# Fitting a minibinder to a mixed polar and nonpolar patch on phosphoglycerate mutase

An exposed nonpolar patch with charged groups beside it poses an awkward chemical problem. A binder has to cover the greasy side chains while compensating any polar group that it pulls away from water. This site on the glycolytic enzyme phosphoglycerate mutase was such a surface, with a phenylalanine, a proline and several leucines lying among acidic residues and glutamines.

Target sequence: MSEQKIVLVRHGQTEWNKAGRLHGRSDLPMNDTGVRQAQQLAIDLSMQGPWAAVYSSPLFRALQTAQIIANGIGTRALYENPELMEQDFGDWEGKLVGHPADEQRQLNIASGETEQHLVERAVNALFKICQQHPGENVLVVSHGALISSVLSALTEEADPRVAIGTYRELDSQLLINYVSREPLWH

Starting binder, 66 residues: MKKLEGQSKYISQKGRNLKILVSDGVAYAFDRDTGFIVEFDLEKDGNFETFEDIADKAVELIEELE

Folding the sequences together gives this model.
């Protein structure tokens, strides 16, 4: 019996997902497919639980997903947390992602957020969320790069992925273990 | 007017705390206190020049849901 579960939800499809364009901090709504994906998430997650709260990135595609889920599971406990925003991709936002080598070369240097900083803010936010809900399961609606980077840092998966409109479960103990290994001054 | 396209803003209007997004000619508004989301087509009404204009319409639509 797990003591506390964090469910990391990747928001539903946007037009930029469909077109293969990089979002970052650019603010976009879900498209019709994304809405249907969020409705299915709400059904699936309503059969699990109980859920103490839904936390969401403030980017609109995540807020929409979170609102649909919160309605479906029957809770009004929906909170924004800006530390759950997607990686800031700087000048690359809106660009096609069909050139991974160029993306990696550009994203880390000139105008965006490093993966290290992304992981640090995300892990800290998730840790605080877990501490606010001891022994209770929580839903966290966020983004692909954030979820992948968190899972990569906390587990031994080499390149963890989460599909659009799906979720990954995380035992909060993995989060606690990771935070315990870092120097206390972080 | 399309000058607001692609922008989002936090705005307080008529006692509600909103997050507004303008995308592809549509305004989306999230009421941060209640979780309601409304949307409407800016092209059909044609006279939304500021986020305050959008927020006024959004509050009207949210009140219809309550």
């Amino acid at each position: 019996m797990s003591e506390q579960k964090i469910v990391l939800v990747r928001h539903g499809q946007t037009e930029w997902n469909k077109a293969g364009r990089l979002h970052g901090r650019s603010d976009l709504p879900m498209n019709d497919t994304g809405v249907r994906q969020a409705q299915q998430l709400a059904i699936d997650l309503s059969m699990q639980g109980p859920w103490a709260a839904v936390y969401s990135s403030p980017l609109f595609r995540a807020l929409q997903t979170a609102q649909i889920i919160a309605n479906g599971i029957g809770t009004r406990a929906l909170y924004e947390n800006p530390e759950l925003m997607e990686q800031d991709f700087g000048d690359w936002e809106g660009k096609l992602v069909g050139h991974p080598a160029d993306e990696q070369r550009q994203l880390n240097i000139a105008s965006g957020e490093t993966e290290q900083h992304l992981v640090e803010r995300a892990v800290n936010a998730l840790f605080k969320i877990c501490q606010q809900h001891p022994g209770e399961n929580v839903l966290v609606v966020s983004h692909g790069a954030l979820i992948s980077s968190v899972l990569s840092a906390l587990t031994e998966e080499a390149d963890p992925r989460v599909a659009i409109g799906t979720y990954r479960e995380l035992d909060s103990q993995l989060l606690i273990n990771y935070v315990s290994r870092e120097p206390l001054w972080h | 007017m399309k000058k607001l396209e692609g922008q989002s803003k936090y705005i307080s209007q008529k006692g509600r705390n909103l997050k507004i997004l303008v995308s592809d000619g549509v305004a989306y508004a999230f009421d941060r206190d209640t979780g309601f989301i409304v949307e409407f087509d800016l092209e059909k009404d044609g006279n939304f020049e500021t986020f305050e204009d959008i927020a006024d319409k959004a509050v009207e639509l949210i009140e219809e849901l309550e």

The binder faced the site with a β-sheet. Each round made one swap in the best design so far and was compared with that design. All structures and binding effects described here were computed from modelled interfaces, not measured.

## The periphery and the target's Asp27–Pro29 loop

Round 1 was p.Thr34Lys, and predicted affinity decreased. Thr34, in a binder loop, only grazed the target's Arg76, and lysine did no more than that. A positive charge near an arginine may have been unfavorable, although such marginal contact gave little to go on. Threonine stayed.

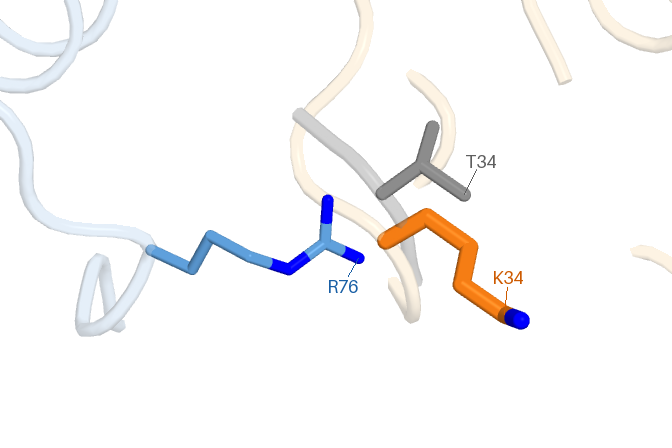
The p.Thr34Lys swap near the target's Arg76, with the old side chain in gray, the new one in orange and the target's residues in blue. Dashes in these pictures mark polar contacts in a single prediction; the text counts only contacts that most of the models share.

In round 2, p.Leu21Gln came out far behind in the prediction. Leu21, on the binder's second strand, had nestled against the target's Asp27, Leu28, Pro29 and Phe60, spanning the loop and the neighboring helix. With glutamine, the complex could not be modelled with confidence, so there were no new contacts to interpret. A polar amide would plausibly pay to shed its water in this largely nonpolar spot and get little back. Leucine was retained.

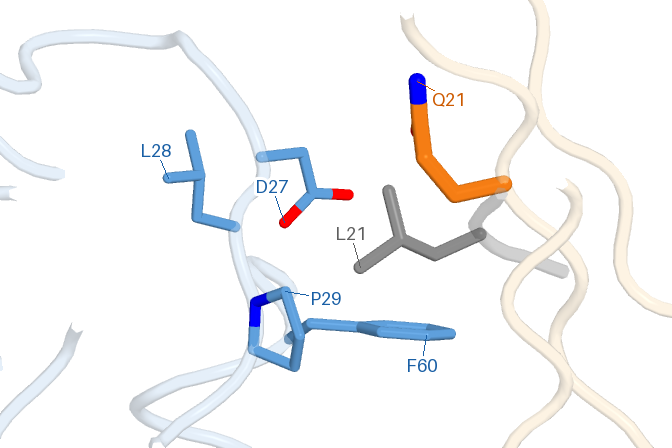
Position 21 of the binder in p.Leu21Gln, with the target's Asp27, Leu28, Pro29 and Phe60.

With p.Leu4Phe in round 3, the binder was predicted to bind more tightly. Position 4 lay in a loop near the binder's N-terminus, and neither leucine nor phenylalanine made lasting contact with the target. The contacts therefore did not explain the gain. Phe4 was carried forward.

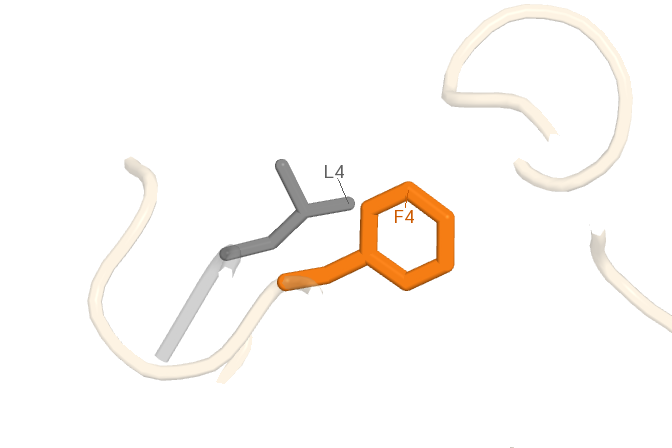
The p.Leu4Phe swap, with no target residue near enough to be drawn.

Round 4 brought p.Ser23Tyr, and predicted affinity increased. Serine, on the second strand, had touched only the target's Pro29. Tyrosine kept that contact and reached Leu28 as well. Aromatic rings sit well against proline, and the larger side chain probably covered nonpolar surface that serine had left open. Tyr23 joined Phe4 in the best design so far.

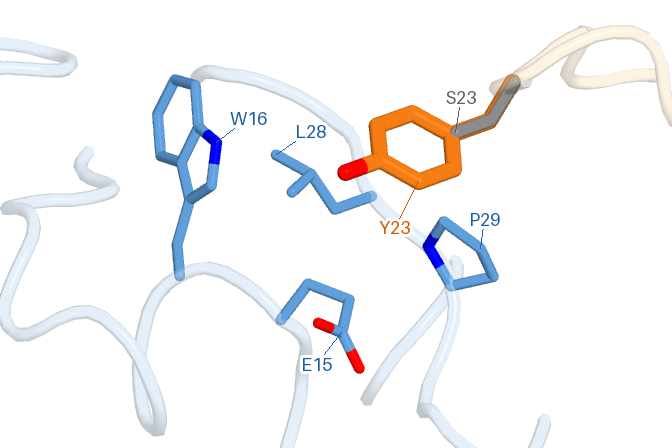
The p.Ser23Tyr swap beside the target's Glu15, Trp16, Leu28 and Pro29.

The same position changed again in round 5, where p.Tyr23Ile was predicted to be very harmful. Isoleucine still met the target's Pro29 but lost Leu28. Since neither the small polar serine nor the branched, greasy isoleucine matched tyrosine, the likely requirement was reach and a flat ring, beyond simple hydrophobicity. Tyrosine remained.

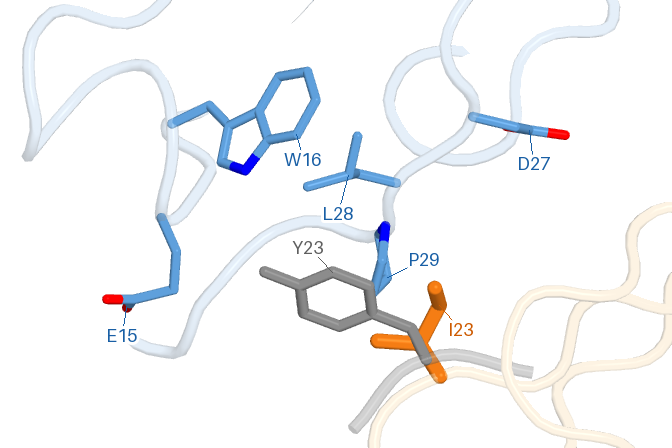
Binder position 23 in p.Tyr23Ile, shown with the target's Glu15, Trp16, Asp27, Leu28 and Pro29.

## Around the target's Glu80 and Phe60

Round 6, p.Arg32Lys, came out behind in the prediction. Arg32 extended from a binder loop to form a salt bridge with the target's Glu80. Lysine also formed that bridge and rested against the glutamate, so no pairing had obviously been lost. Arginine's flat guanidinium group can engage both oxygens of a carboxylate, which may have made it the better partner, but the contacts alone did not settle this. Arginine was kept.

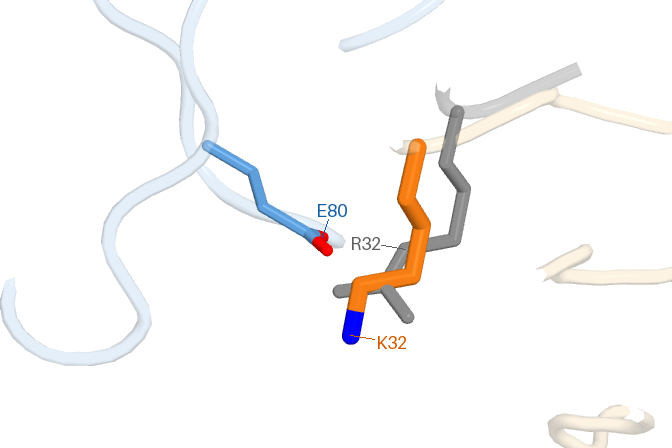
The p.Arg32Lys swap opposite the target's Glu80.

After p.Ile37Trp in round 7, predicted affinity decreased sharply. Ile37, on the fourth strand, had lain against Phe60, Gln64 and Gln67 along one face of a target helix. Tryptophan held on to Gln67 alone. The binder's Phe30 also changed partners, gaining the target's Gln67 and losing Leu78. The indole was probably too bulky to occupy isoleucine's place, and it seemed to disturb the neighboring fit as well. The swap was dropped.

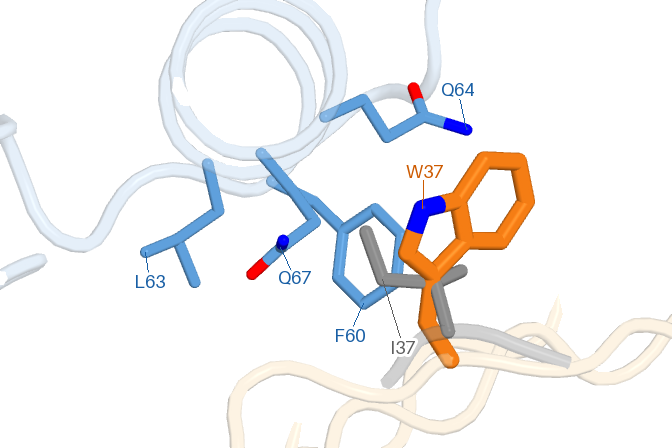
The p.Ile37Trp swap against the target helix bearing Phe60, Leu63, Gln64 and Gln67.

In round 8, p.Tyr10Arg left the binder predicted to bind much more weakly. Tyr10, on the first strand, had formed a hydrogen bond with the target's Glu80, and arginine replaced it with a salt bridge. That might look like an upgrade, but the binder's Arg32 was already paired with this glutamate. A second cation may have added repulsion and a desolvation cost while offering little extra attraction. Tyrosine stayed in place.

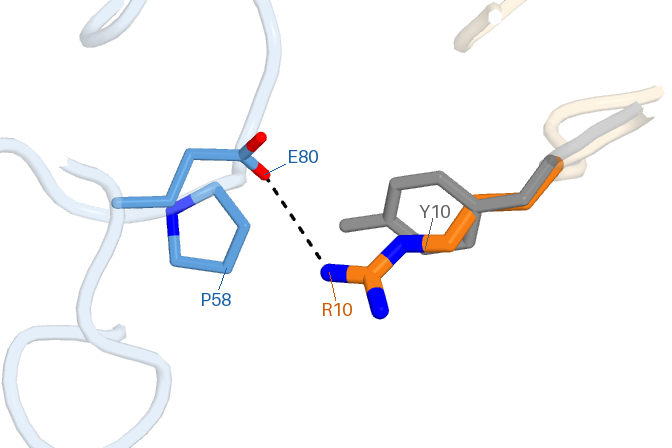
Binder position 10 in p.Tyr10Arg, with the target's Pro58 and Glu80.

Round 9 tested p.Leu21Tyr, which was predicted to be strongly harmful. Leucine's contacts with the target's Asp27–Pro29 loop and Phe60 gave way to a model too uncertain to read, as had happened with glutamine. Tyrosine is larger than leucine and carries a hydroxyl. Taken together, the two substitutions suggested a snug nonpolar space with little tolerance for polar groups, and perhaps none for extra bulk. Leu21 was left as it was.

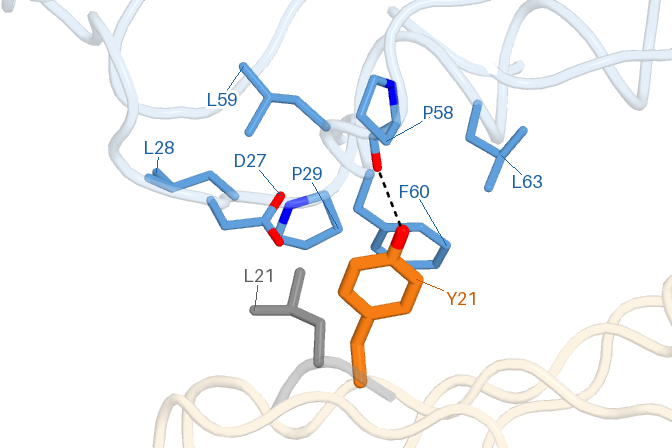
The p.Leu21Tyr swap among the target's Asp27, Leu28, Pro29, Pro58, Leu59, Phe60 and Leu63.

Predicted affinity decreased with p.Ile37Thr in round 10. Threonine shares isoleucine's β-branching, which suits a strand, but it is shorter and more polar. It kept the target's Gln67 and lost both Phe60 and Gln64. Like the much larger tryptophan, it apparently could not cover the helix face as isoleucine did, and it was not adopted.

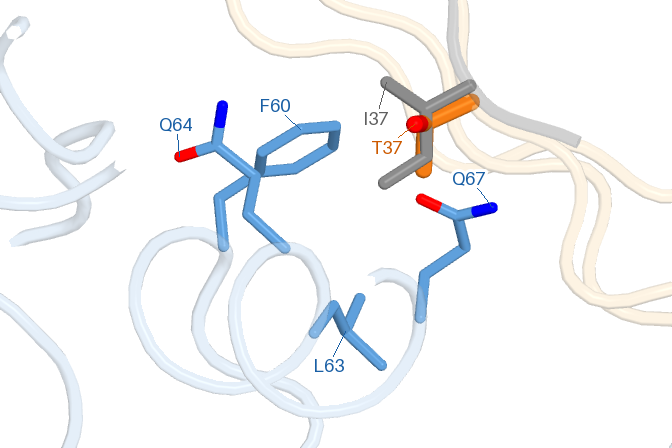
Binder position 37 in p.Ile37Thr, facing the target's Phe60, Leu63, Gln64 and Gln67.

## Across the binder's sheet

Round 11 was p.Val26Ile, and predicted affinity was essentially unchanged. Neither residue at this third-strand position touched the target consistently. An extra methylene on a strand-friendly side chain appeared harmless there but offered no advantage, so valine stayed.

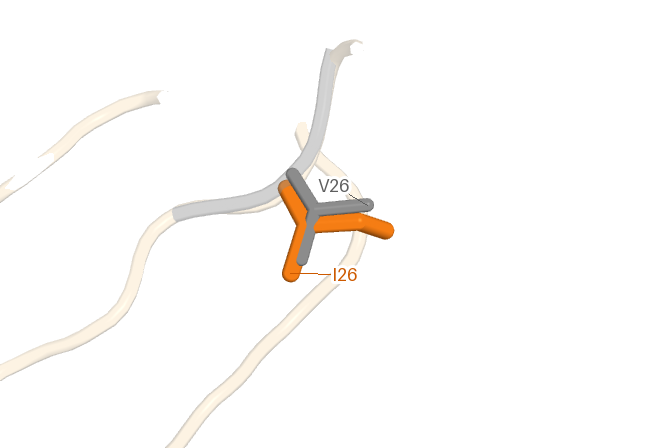
The p.Val26Ile swap, which has no target residue close enough to show.

In round 12, p.Lys19Leu fell far behind in the prediction. From the second strand, Lys19 had formed a salt bridge with the target's Asp27, donated a hydrogen bond to the backbone of Pro58 and leaned on Phe60. Leucine preserved only the Phe60 contact. Elsewhere, the binder's Ser8 lost its hydrogen bond and close contact with Asp27, while Phe30 traded the target's Leu78 for Gln67.

Lysine seemed to suit this spot because it has both a hydrocarbon stem for the aromatic ring and a charged tip for the nearby oxygens. The changes at other positions suggested that it also helped hold the binder in register. It was retained.

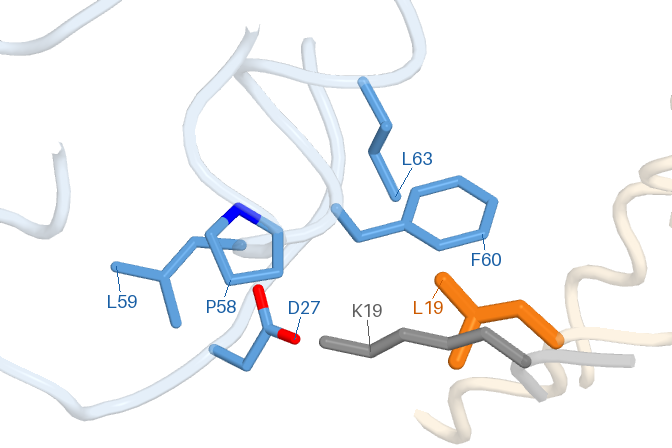
The p.Lys19Leu swap with the target's Asp27, Pro58, Leu59, Phe60 and Leu63.

With p.Ile37Val in round 13, the binder was predicted to bind more weakly. Valine maintained contact with the target's Phe60 and Gln67 but no longer reached Gln64. Because valine is nonpolar too, the loss of a single carbon appeared enough to matter. Tryptophan, threonine and valine had all given up Gln64, which pointed to a need for isoleucine's particular length and shape. Isoleucine stayed.

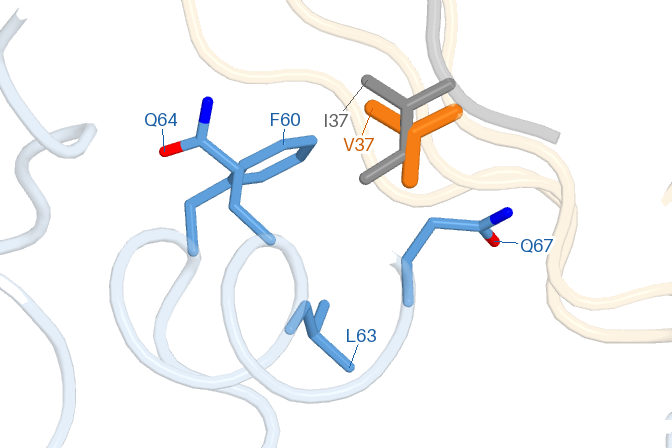
Binder position 37 in p.Ile37Val, alongside the target's Phe60, Leu63, Gln64 and Gln67.

Round 14, p.Gly35His, came out ahead in the prediction. Glycine, on the fourth strand, had only brushed the target's Gln67. With histidine there, the binder's backbone formed a hydrogen bond to Gln67, while the new residue hydrogen-bonded to the backbone of the target's Leu78 and settled against that leucine. An imidazole offers both a flat surface and polar nitrogens, a likely match for a leucine with an accessible main chain. Replacing flexible glycine may also have steadied the strand. His35 was carried forward with Phe4 and Tyr23.

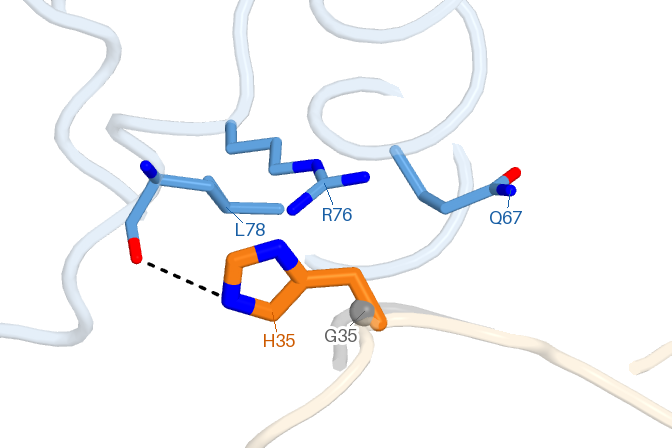
The p.Gly35His swap near the target's Gln67, Arg76 and Leu78.

In round 15, p.Phe30Lys brought a large decrease in predicted affinity. Phe30, on the third strand, had sat against the target's Phe60, Leu63 and Leu78. Lysine kept Phe60 and Leu63, lost Leu78 and formed a salt bridge with Glu80. A thin, flexible chain probably filled this hydrophobic cluster less well than a ring. As at position 10, an additional positive charge at Glu80 did not make up for what it replaced, and phenylalanine was kept.

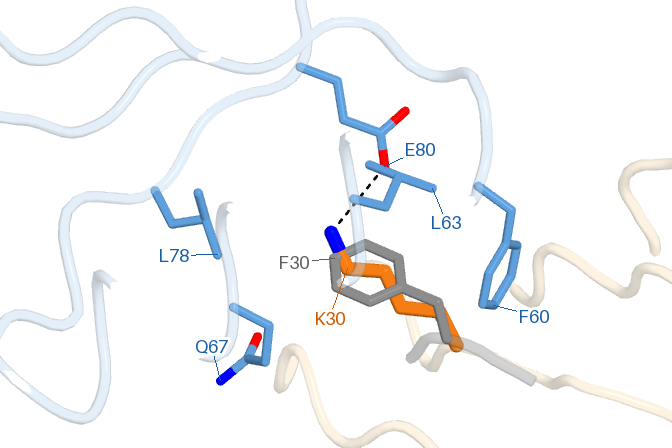
The p.Phe30Lys swap among the target's Phe60, Leu63, Gln67, Leu78 and Glu80.

## The whole interface

The best design overall was p.Leu4Phe/p.Ser23Tyr/p.Gly35His. It was predicted to bind much more tightly than the starting binder, and its interface was modelled with confidence.

Final sequence: MKKFEGQSKYISQKGRNLKILVYDGVAYAFDRDTHFIVEFDLEKDGNFETFEDIADKAVELIEELE

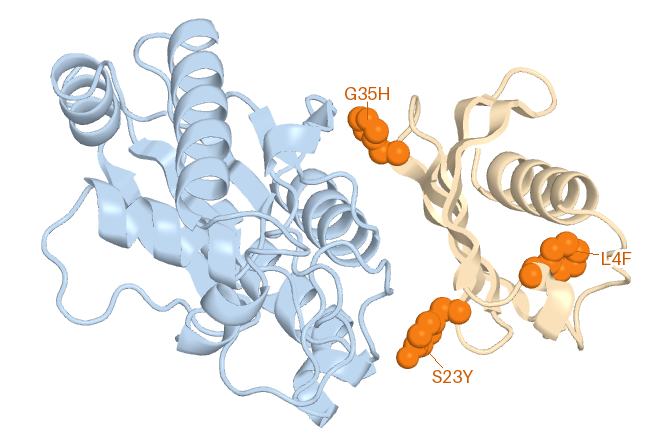
The final complex, with the target in pale blue, the binder in pale orange and the side chains that differ from the start as orange spheres.

The predictions favored a closely fitted nonpolar center around the target's Pro29 and Phe60. On the binder, that meant leucine at 21, an aromatic ring at 30 and isoleucine at 37. Tyr28 also covered Pro29 and Phe60, although it was never varied. At the edges, the predictions preferred tyrosine at 23 to reach the target's Leu28 and histidine at 35 to engage Gln67 and Leu78. Phenylalanine at 4 was favored too, for no reason visible in the contacts.

For the target's acids, the modelled preference was Lys19 at Asp27, supported by the binder's Ser8, and Arg32 at Glu80. Tyrosine was favored over arginine at 10, even though its hydrogen bond to Glu80 was not among the final contacts. The predictions argued against extra cations around Glu80 or beside Arg76, polar or oversized residues at 21, larger or smaller residues at 37, and stripping the charge from 19.